# Editing a nanobody against a DUF7253 domain-containing protein

The target was a DUF7253 domain-containing protein from Eubacteriales.

Target sequence: MGKWFGKVGYGITKEVEPGVYVPEIVEQEHYGDITTSRRRYQTSSNINDELVLSNTISILANPFMTENYSNIRYVEIIGTKWKVTEIEPQYPRFILTTGGVYNGDTPGTTD

Starting nanobody, numbered sequentially along the chain: QLQLVESGGGLVQPGGSLRLSCEASGFISDDDADYWYRQAPGKQRELVAFIDPDGETGYADSVKGRFTISRDNAKNTVYLQMNSLRPEDTAIYYCAKLSDIGGRFIFYWGKGTPVTVSS

Computed backbone of the complex, before any changes:
């Protein structure tokens, strides 16, 4: 278990015209705890394992996340943005499980 | 109805200490998470410290080693001991409590207590 303070990216949908919705990425900083889980699949006689990297992040609820947790897209861990594949409210925390690297929109890409 | 009232704020010199209290009344659960936030003029409200239901605590980097959150469930009171105060700690301090109502997380806020650190 390790203390974590970092960014969570949210896809907030805005209606820009009637019936027309545009996602906007909003980042917020959060406090939590991180546990990295690694699952190995050994597929042959060699030692070449398929490593599935998964982080579990227990984020302390704050007002923004309480209202927006269903919109979470990614969590940033040591400079890398990871897709969030599961989100489970477990009072007083939200438990996030990561998957692969996130390659979508981020704030500050105004060009 | 849950109400939170802060006290213990005031004017203090740099390097001084204050102890803030947050007394809860109304419907109260021993299993709630408790928080201290602060808001300086012209700035957004920011987390200072928290204590979860299991008693695990955490602090903003700007206050680590100087501030201590604690809770006395028998008195329904949450404390913030603030030591080695600096002018940048000047803010209105708010306590907050998170409740779980039917699977919904709901924040309750106190009215705030002002703290001024100035010589």
């Amino acid at each position: 278990m390790g203390k974590w303070f970092g960014k969570v990216g949210y896809g907030i949908t805005k209606e820009v015209e009637p019936g027309v919705y545009v996602p906007e990425i909003v980042e917020q900083e959060h406090y939590g705890d991180i546990t990295t889980s690694r699952r190995r699949y050994q597929t042959s006689s060699n030692i070449n394992d398929e490593l599935v990297l998964s982080n579990t992040i227990s984020i302390l609820a704050n007002p923004f996340m309480t209202e927006n947790y269903s919109n979470i897209r990614y969590v940033e861990i040591i400079g890398t943005k990871w897709k969030v594949t599961e989100i489970e409210p477990q009072y007083p925390r939200f438990i996030l499980t990561t998957g692969g690297v996130y390659n979508g929109d981020t704030p500050g890409t105004t060009d | 109805q849950l109400q939170l009232v802060e006290s213990g704020g005031g004017l203090v010199q740099p390097g001084g200490s204050l102890r803030l209290s947050c007394e809860a009344s109304g419907f109260i659960s021993d299993d709630d998470a408790d928080y201290w936030y602060r808001q300086a003029p012209g700035k957004q409200r920011e987390l200072v410290a928290f204590i979860d239901p299991d008693g695990e605590t955490g602090y903003a980097d700007s206050v680590k080693g100087r501030f201590t959150i604690s809770r006395d469930n028998a008195k329904n009171t949450v404390y913030l001991q603030m030591n080695s105060l600096r002018p940048e700690d000047t803010a209105i301090y708010y306590c907050a409590k998170l409740s779980d109502i039917g699977g919904r997380f709901i924040f309750y806020w106190g009215k705030g207590t002002p703290v001024t650190v100035s010589s």

All structures and effects on binding were computed predictions, not measurements.

## Round 1: T to V at position 57

Binder residue T57, in CDR2, had no steady contact with the target. Changing it to V left predicted binding about the same, so the starting nanobody remained the parent sequence. V57 only grazed target K3, probably too lightly to matter.

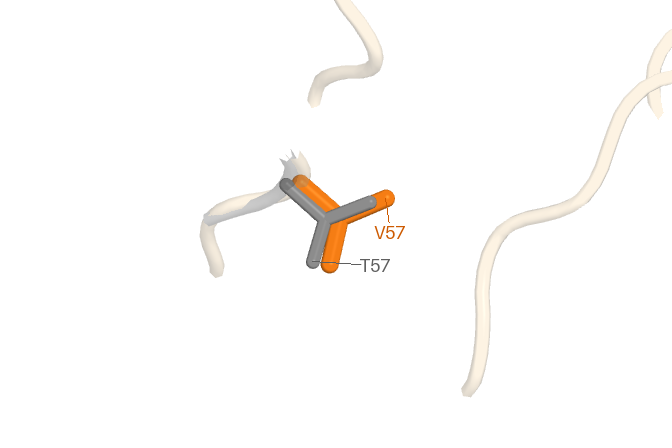
T to V at position 57, with the old side chain gray and the new one orange; target residues, blue in other close-ups, are too distant to be drawn. In every panel, a dashed line is a polar contact in that particular model; the description keeps to bonds found in a majority of the models.

## Round 2: A to S at position 33

The binder's A33, in CDR1, hydrogen-bonded through its backbone to target Y91. With S in its place, predicted binding was weaker, and the edit was dropped. The variant could not be placed reliably on the target, so its contacts offered no explanation.

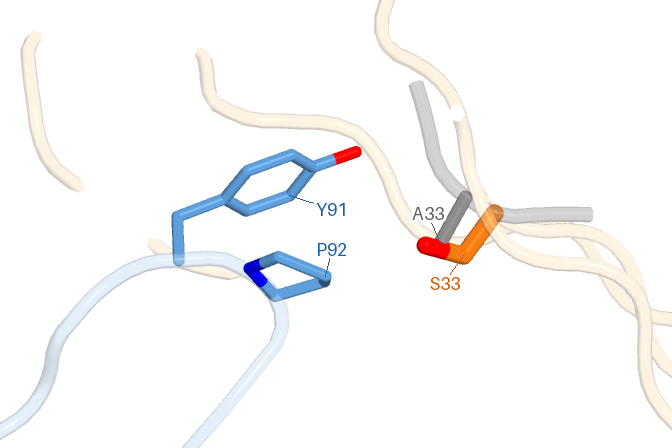
A to S at position 33, beside target Y91 and P92.

## Round 3: F to W at position 105

In CDR3, F105 lay against target A61, T66, P89, Y91, P92 and F94. Replacing it with W strengthened predicted binding, and the edit entered the parent sequence. W105 left T66 but added target Q90 and R93. Its larger ring system probably covered this surface more fully, outweighing the loss of the hydrogen bond from binder A33 to Y91.

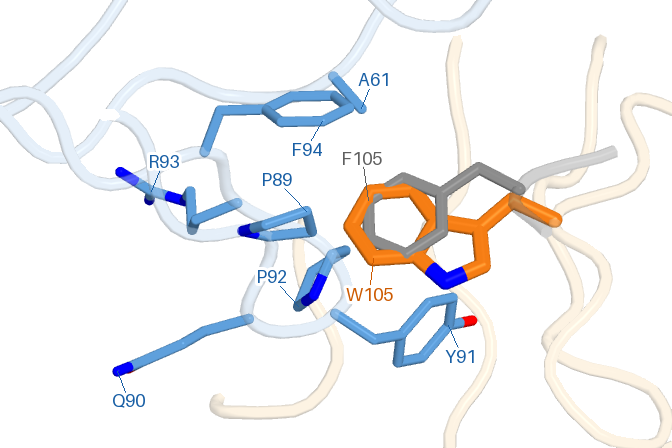
F to W at position 105, with target A61 and P89 through F94.

## Round 4: F to W at position 50

F50, in CDR2, rested on target Y31 and L60. Predicted binding was stronger with W, which was carried forward. W50 touched the same two residues, perhaps burying more of their nonpolar surface. Indirect effects may also have helped: binder A33 regained its bond to target Y91, and binder E56 no longer sat near the like charge of target D33.

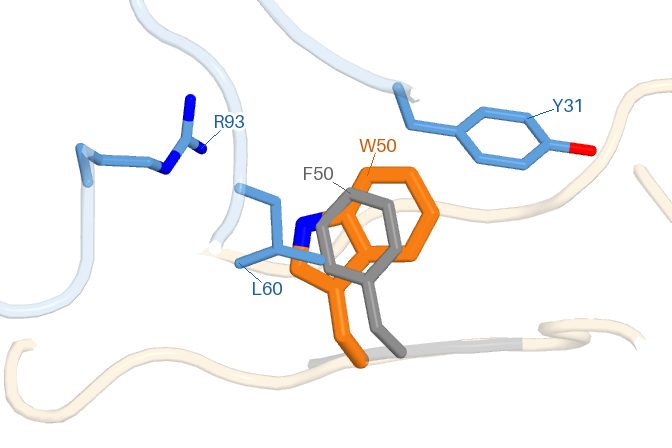
F to W at position 50, with target Y31, L60 and R93.

## Round 5: W to M at position 105

Flexible M replaced the binder's W105, which spanned target A61 and P89 through F94. Predicted binding weakened, and W was kept. M105 reached target T66, P89, Y91 and F94 but missed the rest. New contacts from binder P53 and F107 apparently could not make up for the broad aromatic face.

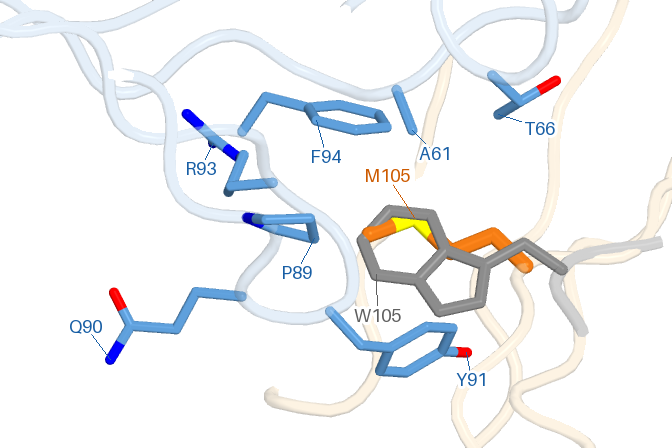
W to M at position 105, with target residues including T66, P89, Y91 and F94.

## Round 6: W to F at position 105

The same W105, covering target A61 and the stretch around Y91, was returned to F, now alongside binder W50. The reversion gave weaker predicted binding than the parent sequence and was discarded. F105 lost target Q90, P92 and R93, suggesting that ring size mattered as well as aromatic character.

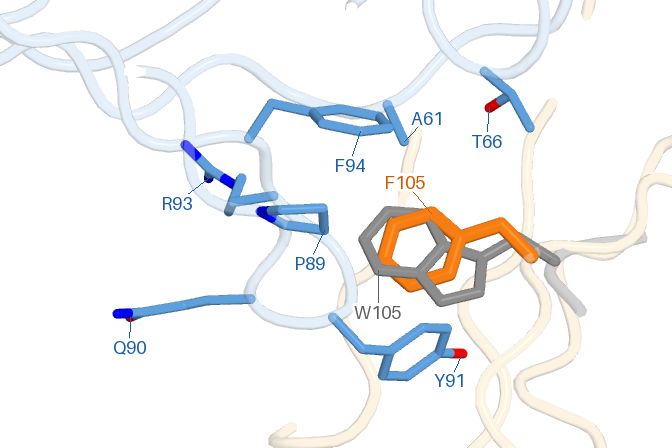
W to F at position 105, with target residues including A61, Q90, Y91 and R93.

## Round 7: A to S at position 33

S was tried again in a parent sequence carrying W50 and W105, where A33 touched target P92 and bonded to Y91. Predicted binding was far weaker, so A stayed. S33 still met P92, but binder positions 31, 33 and 98 all lost their backbone hydrogen bonds to Y91. A polar hydroxyl may have fitted poorly here and displaced the neighbouring loops.

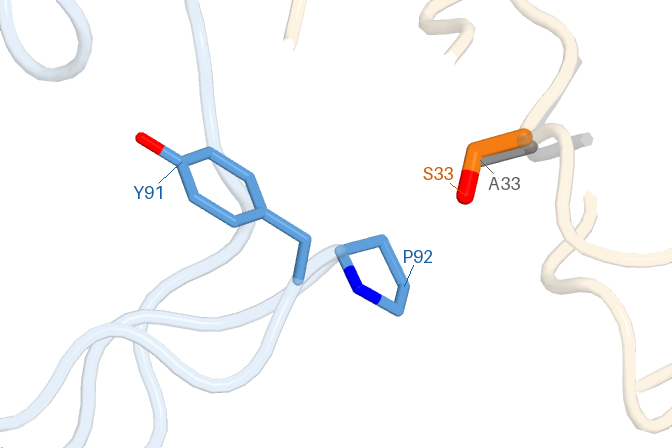
A to S at position 33, with target Y91 and P92.

## Round 8: W to V at position 50

The binder's W50, lying over target Y31 and L60, was reduced to V. This weakened predicted binding and was not retained. V50 reached both residues, but binder L47 lost Y31, and binder A33 lost target Y91 and P92. The bulk of W probably helped seat the surrounding interface.

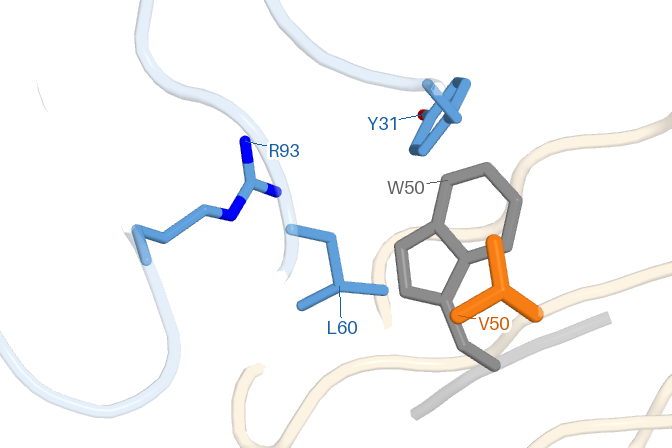
W to V at position 50, near target Y31, L60 and R93.

## Round 9: Y to I at position 35

Y35, in CDR1, leaned on target L60 and hydrogen-bonded to the backbone of A61. Exchanging it for I made predicted binding weaker, and Y was kept. I35 held no steady contact, and the bond from binder A33 to target Y91 disappeared. I has no hydroxyl to offer and was probably too short to reach L60.

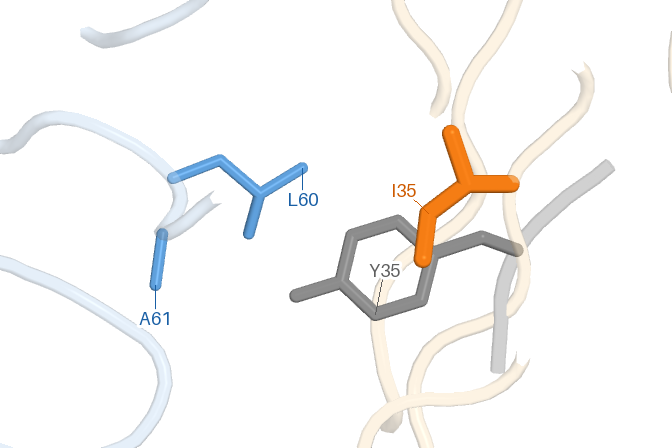
Y to I at position 35, beside target L60 and A61.

## Round 10: D to A at position 100

D100, in CDR3, sat against target Y91 and was trimmed to A. Predicted binding was essentially unchanged, and the parent sequence stood. A100 still touched Y91, suggesting that the contact did not need a negative charge.

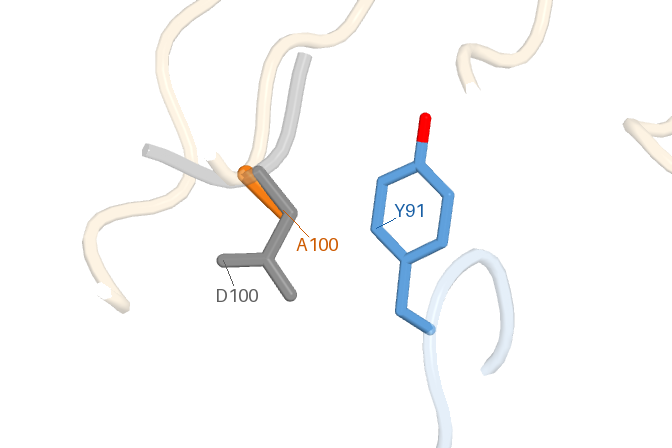
D to A at position 100, next to target Y91.

## Round 11: D to F at position 100

The binder's D100, still against target Y91, was next enlarged to F. The variant had weaker predicted binding and was set aside. F100 found no steady partner, and binder D31, A33 and L98 lost their backbone bonds to Y91. Since A was tolerated, added bulk was a likelier cause than lost charge.

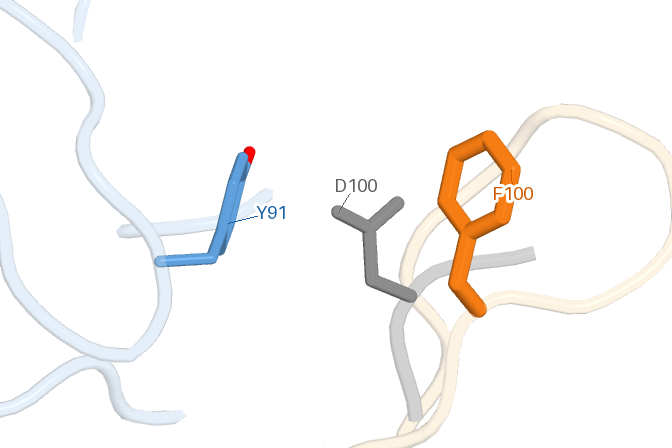
D to F at position 100, next to target Y91.

## Round 12: D to L at position 52

D52, in CDR2, only brushed target P92. With L there, predicted binding became stronger, and the edit joined W50 and W105 in the parent sequence. L52 settled against target L60 and P92, nonpolar residues that probably suited it better than a carboxylate. Binder E56 also gained a salt bridge to target R93, although it again approached the like-charged D33.

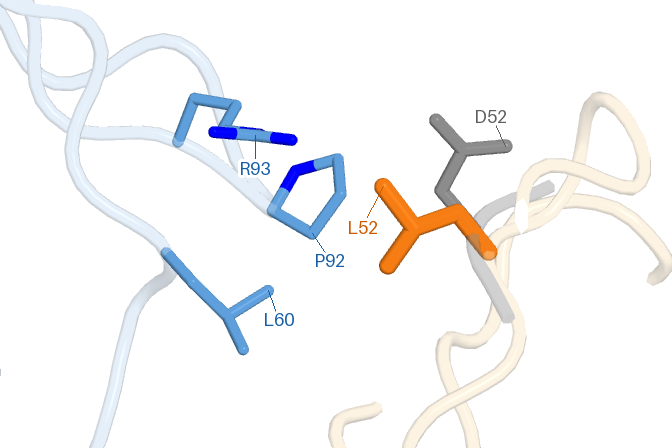
D to L at position 52, with target L60, P92 and R93.

## Round 13: D to N at position 100

In the new parent sequence, D100 no longer touched the target consistently. Its neutral counterpart N made no appreciable difference to predicted binding and was not adopted. N100 also lacked a steady contact, consistent with charge mattering little here.

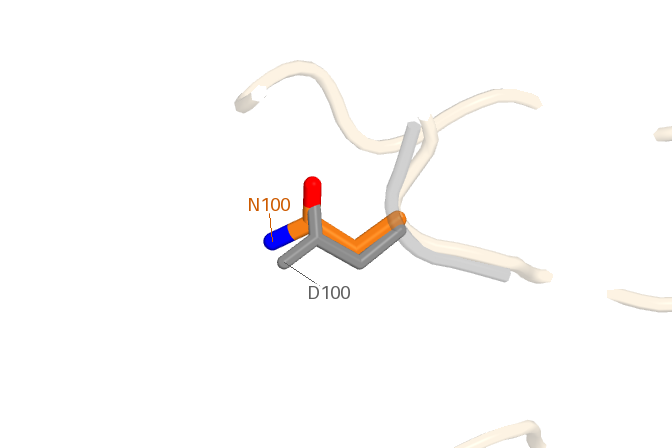
D to N at position 100, with no target residue near enough to draw.

## Round 14: I to P at position 101

I101, a CDR3 residue without a stable target contact, was changed to P. Predicted binding held level, and I remained. P101 made no stable contact either, and the loop apparently tolerated its more constrained backbone.

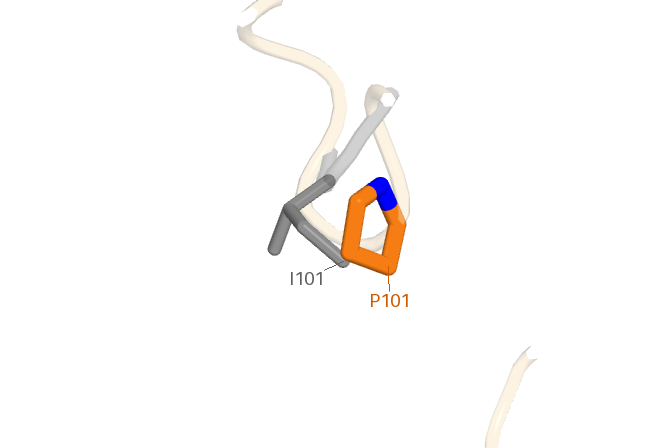
I to P at position 101, with no target residue in drawing range.

## Round 15: I to V at position 106

I106, also in CDR3 and without a regular target partner, was shortened to V. Predicted binding was similar to that of the parent sequence, which was retained. V106 likewise stayed out of the interface, so the missing carbon probably had little to affect.

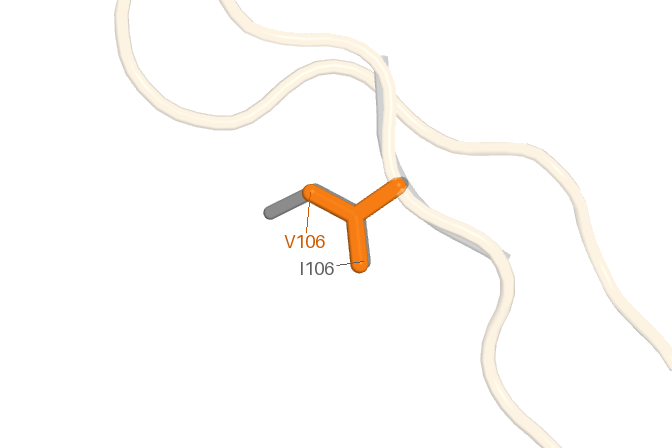
I to V at position 106, with no target residue close enough to show.

## Round 16: L to Y at position 52

Y replaced the binder's L52, which contacted target L60 and P92. Predicted binding stayed about the same, so L was kept. Y52 preserved both contacts and added packing and a hydrogen bond with target R93. Covering L60 and P92 may have supplied most of the benefit available here.

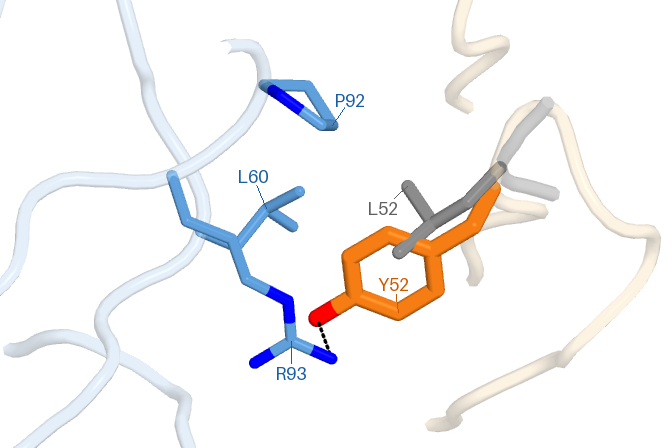
L to Y at position 52, with target L60, P92 and R93.

## The combined edits at positions 50, 52 and 105

The best design carried F to W at position 50, D to L at position 52 and F to W at position 105. Its predicted binding was far stronger than that of the starting nanobody, and its interface was modelled with moderate confidence.

Final sequence: QLQLVESGGGLVQPGGSLRLSCEASGFISDDDADYWYRQAPGKQRELVAWILPDGETGYADSVKGRFTISRDNAKNTVYLQMNSLRPEDTAIYYCAKLSDIGGRWIFYWGKGTPVTVSS

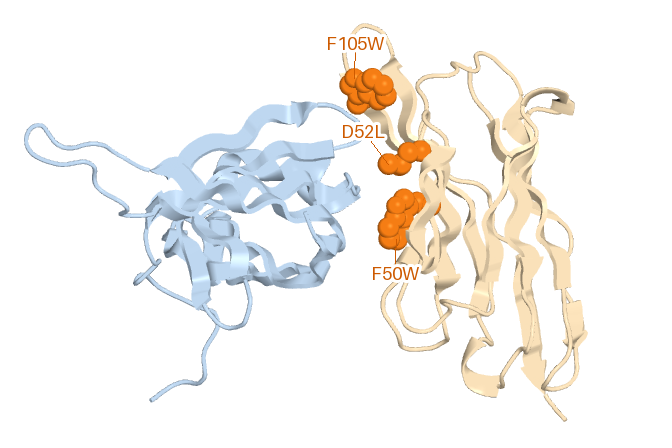
The whole final complex, with the target pale blue, the binder pale orange and the side chains that differ from the start as orange spheres.

The predictions favored broad nonpolar coverage of the target: a large aromatic at binder position 50 over Y31 and L60, and L or Y at position 52 over L60 and P92. At position 105 they preferred W to F or M, although in the final model it kept only its contact with target Y91. They also favored binder Y35, which both reached target L60 and bonded to the A61 backbone, and a small nonpolar A33 against target P92.

Several unedited binder residues completed the interface: L47 on target Y31, L98 on P92, F107 on A61 through P63, W109 on P63, and E56 in salt bridges with K3 and R93. The backbone bonds to target Y91 were absent from the final model, so they did not appear essential.

The edits tried at binder positions 57, 101 and 106 offered no predicted gain. The predictions favored avoiding smaller side chains at positions 35, 50 and 105, a hydroxyl at position 33 and a bulky ring at position 100.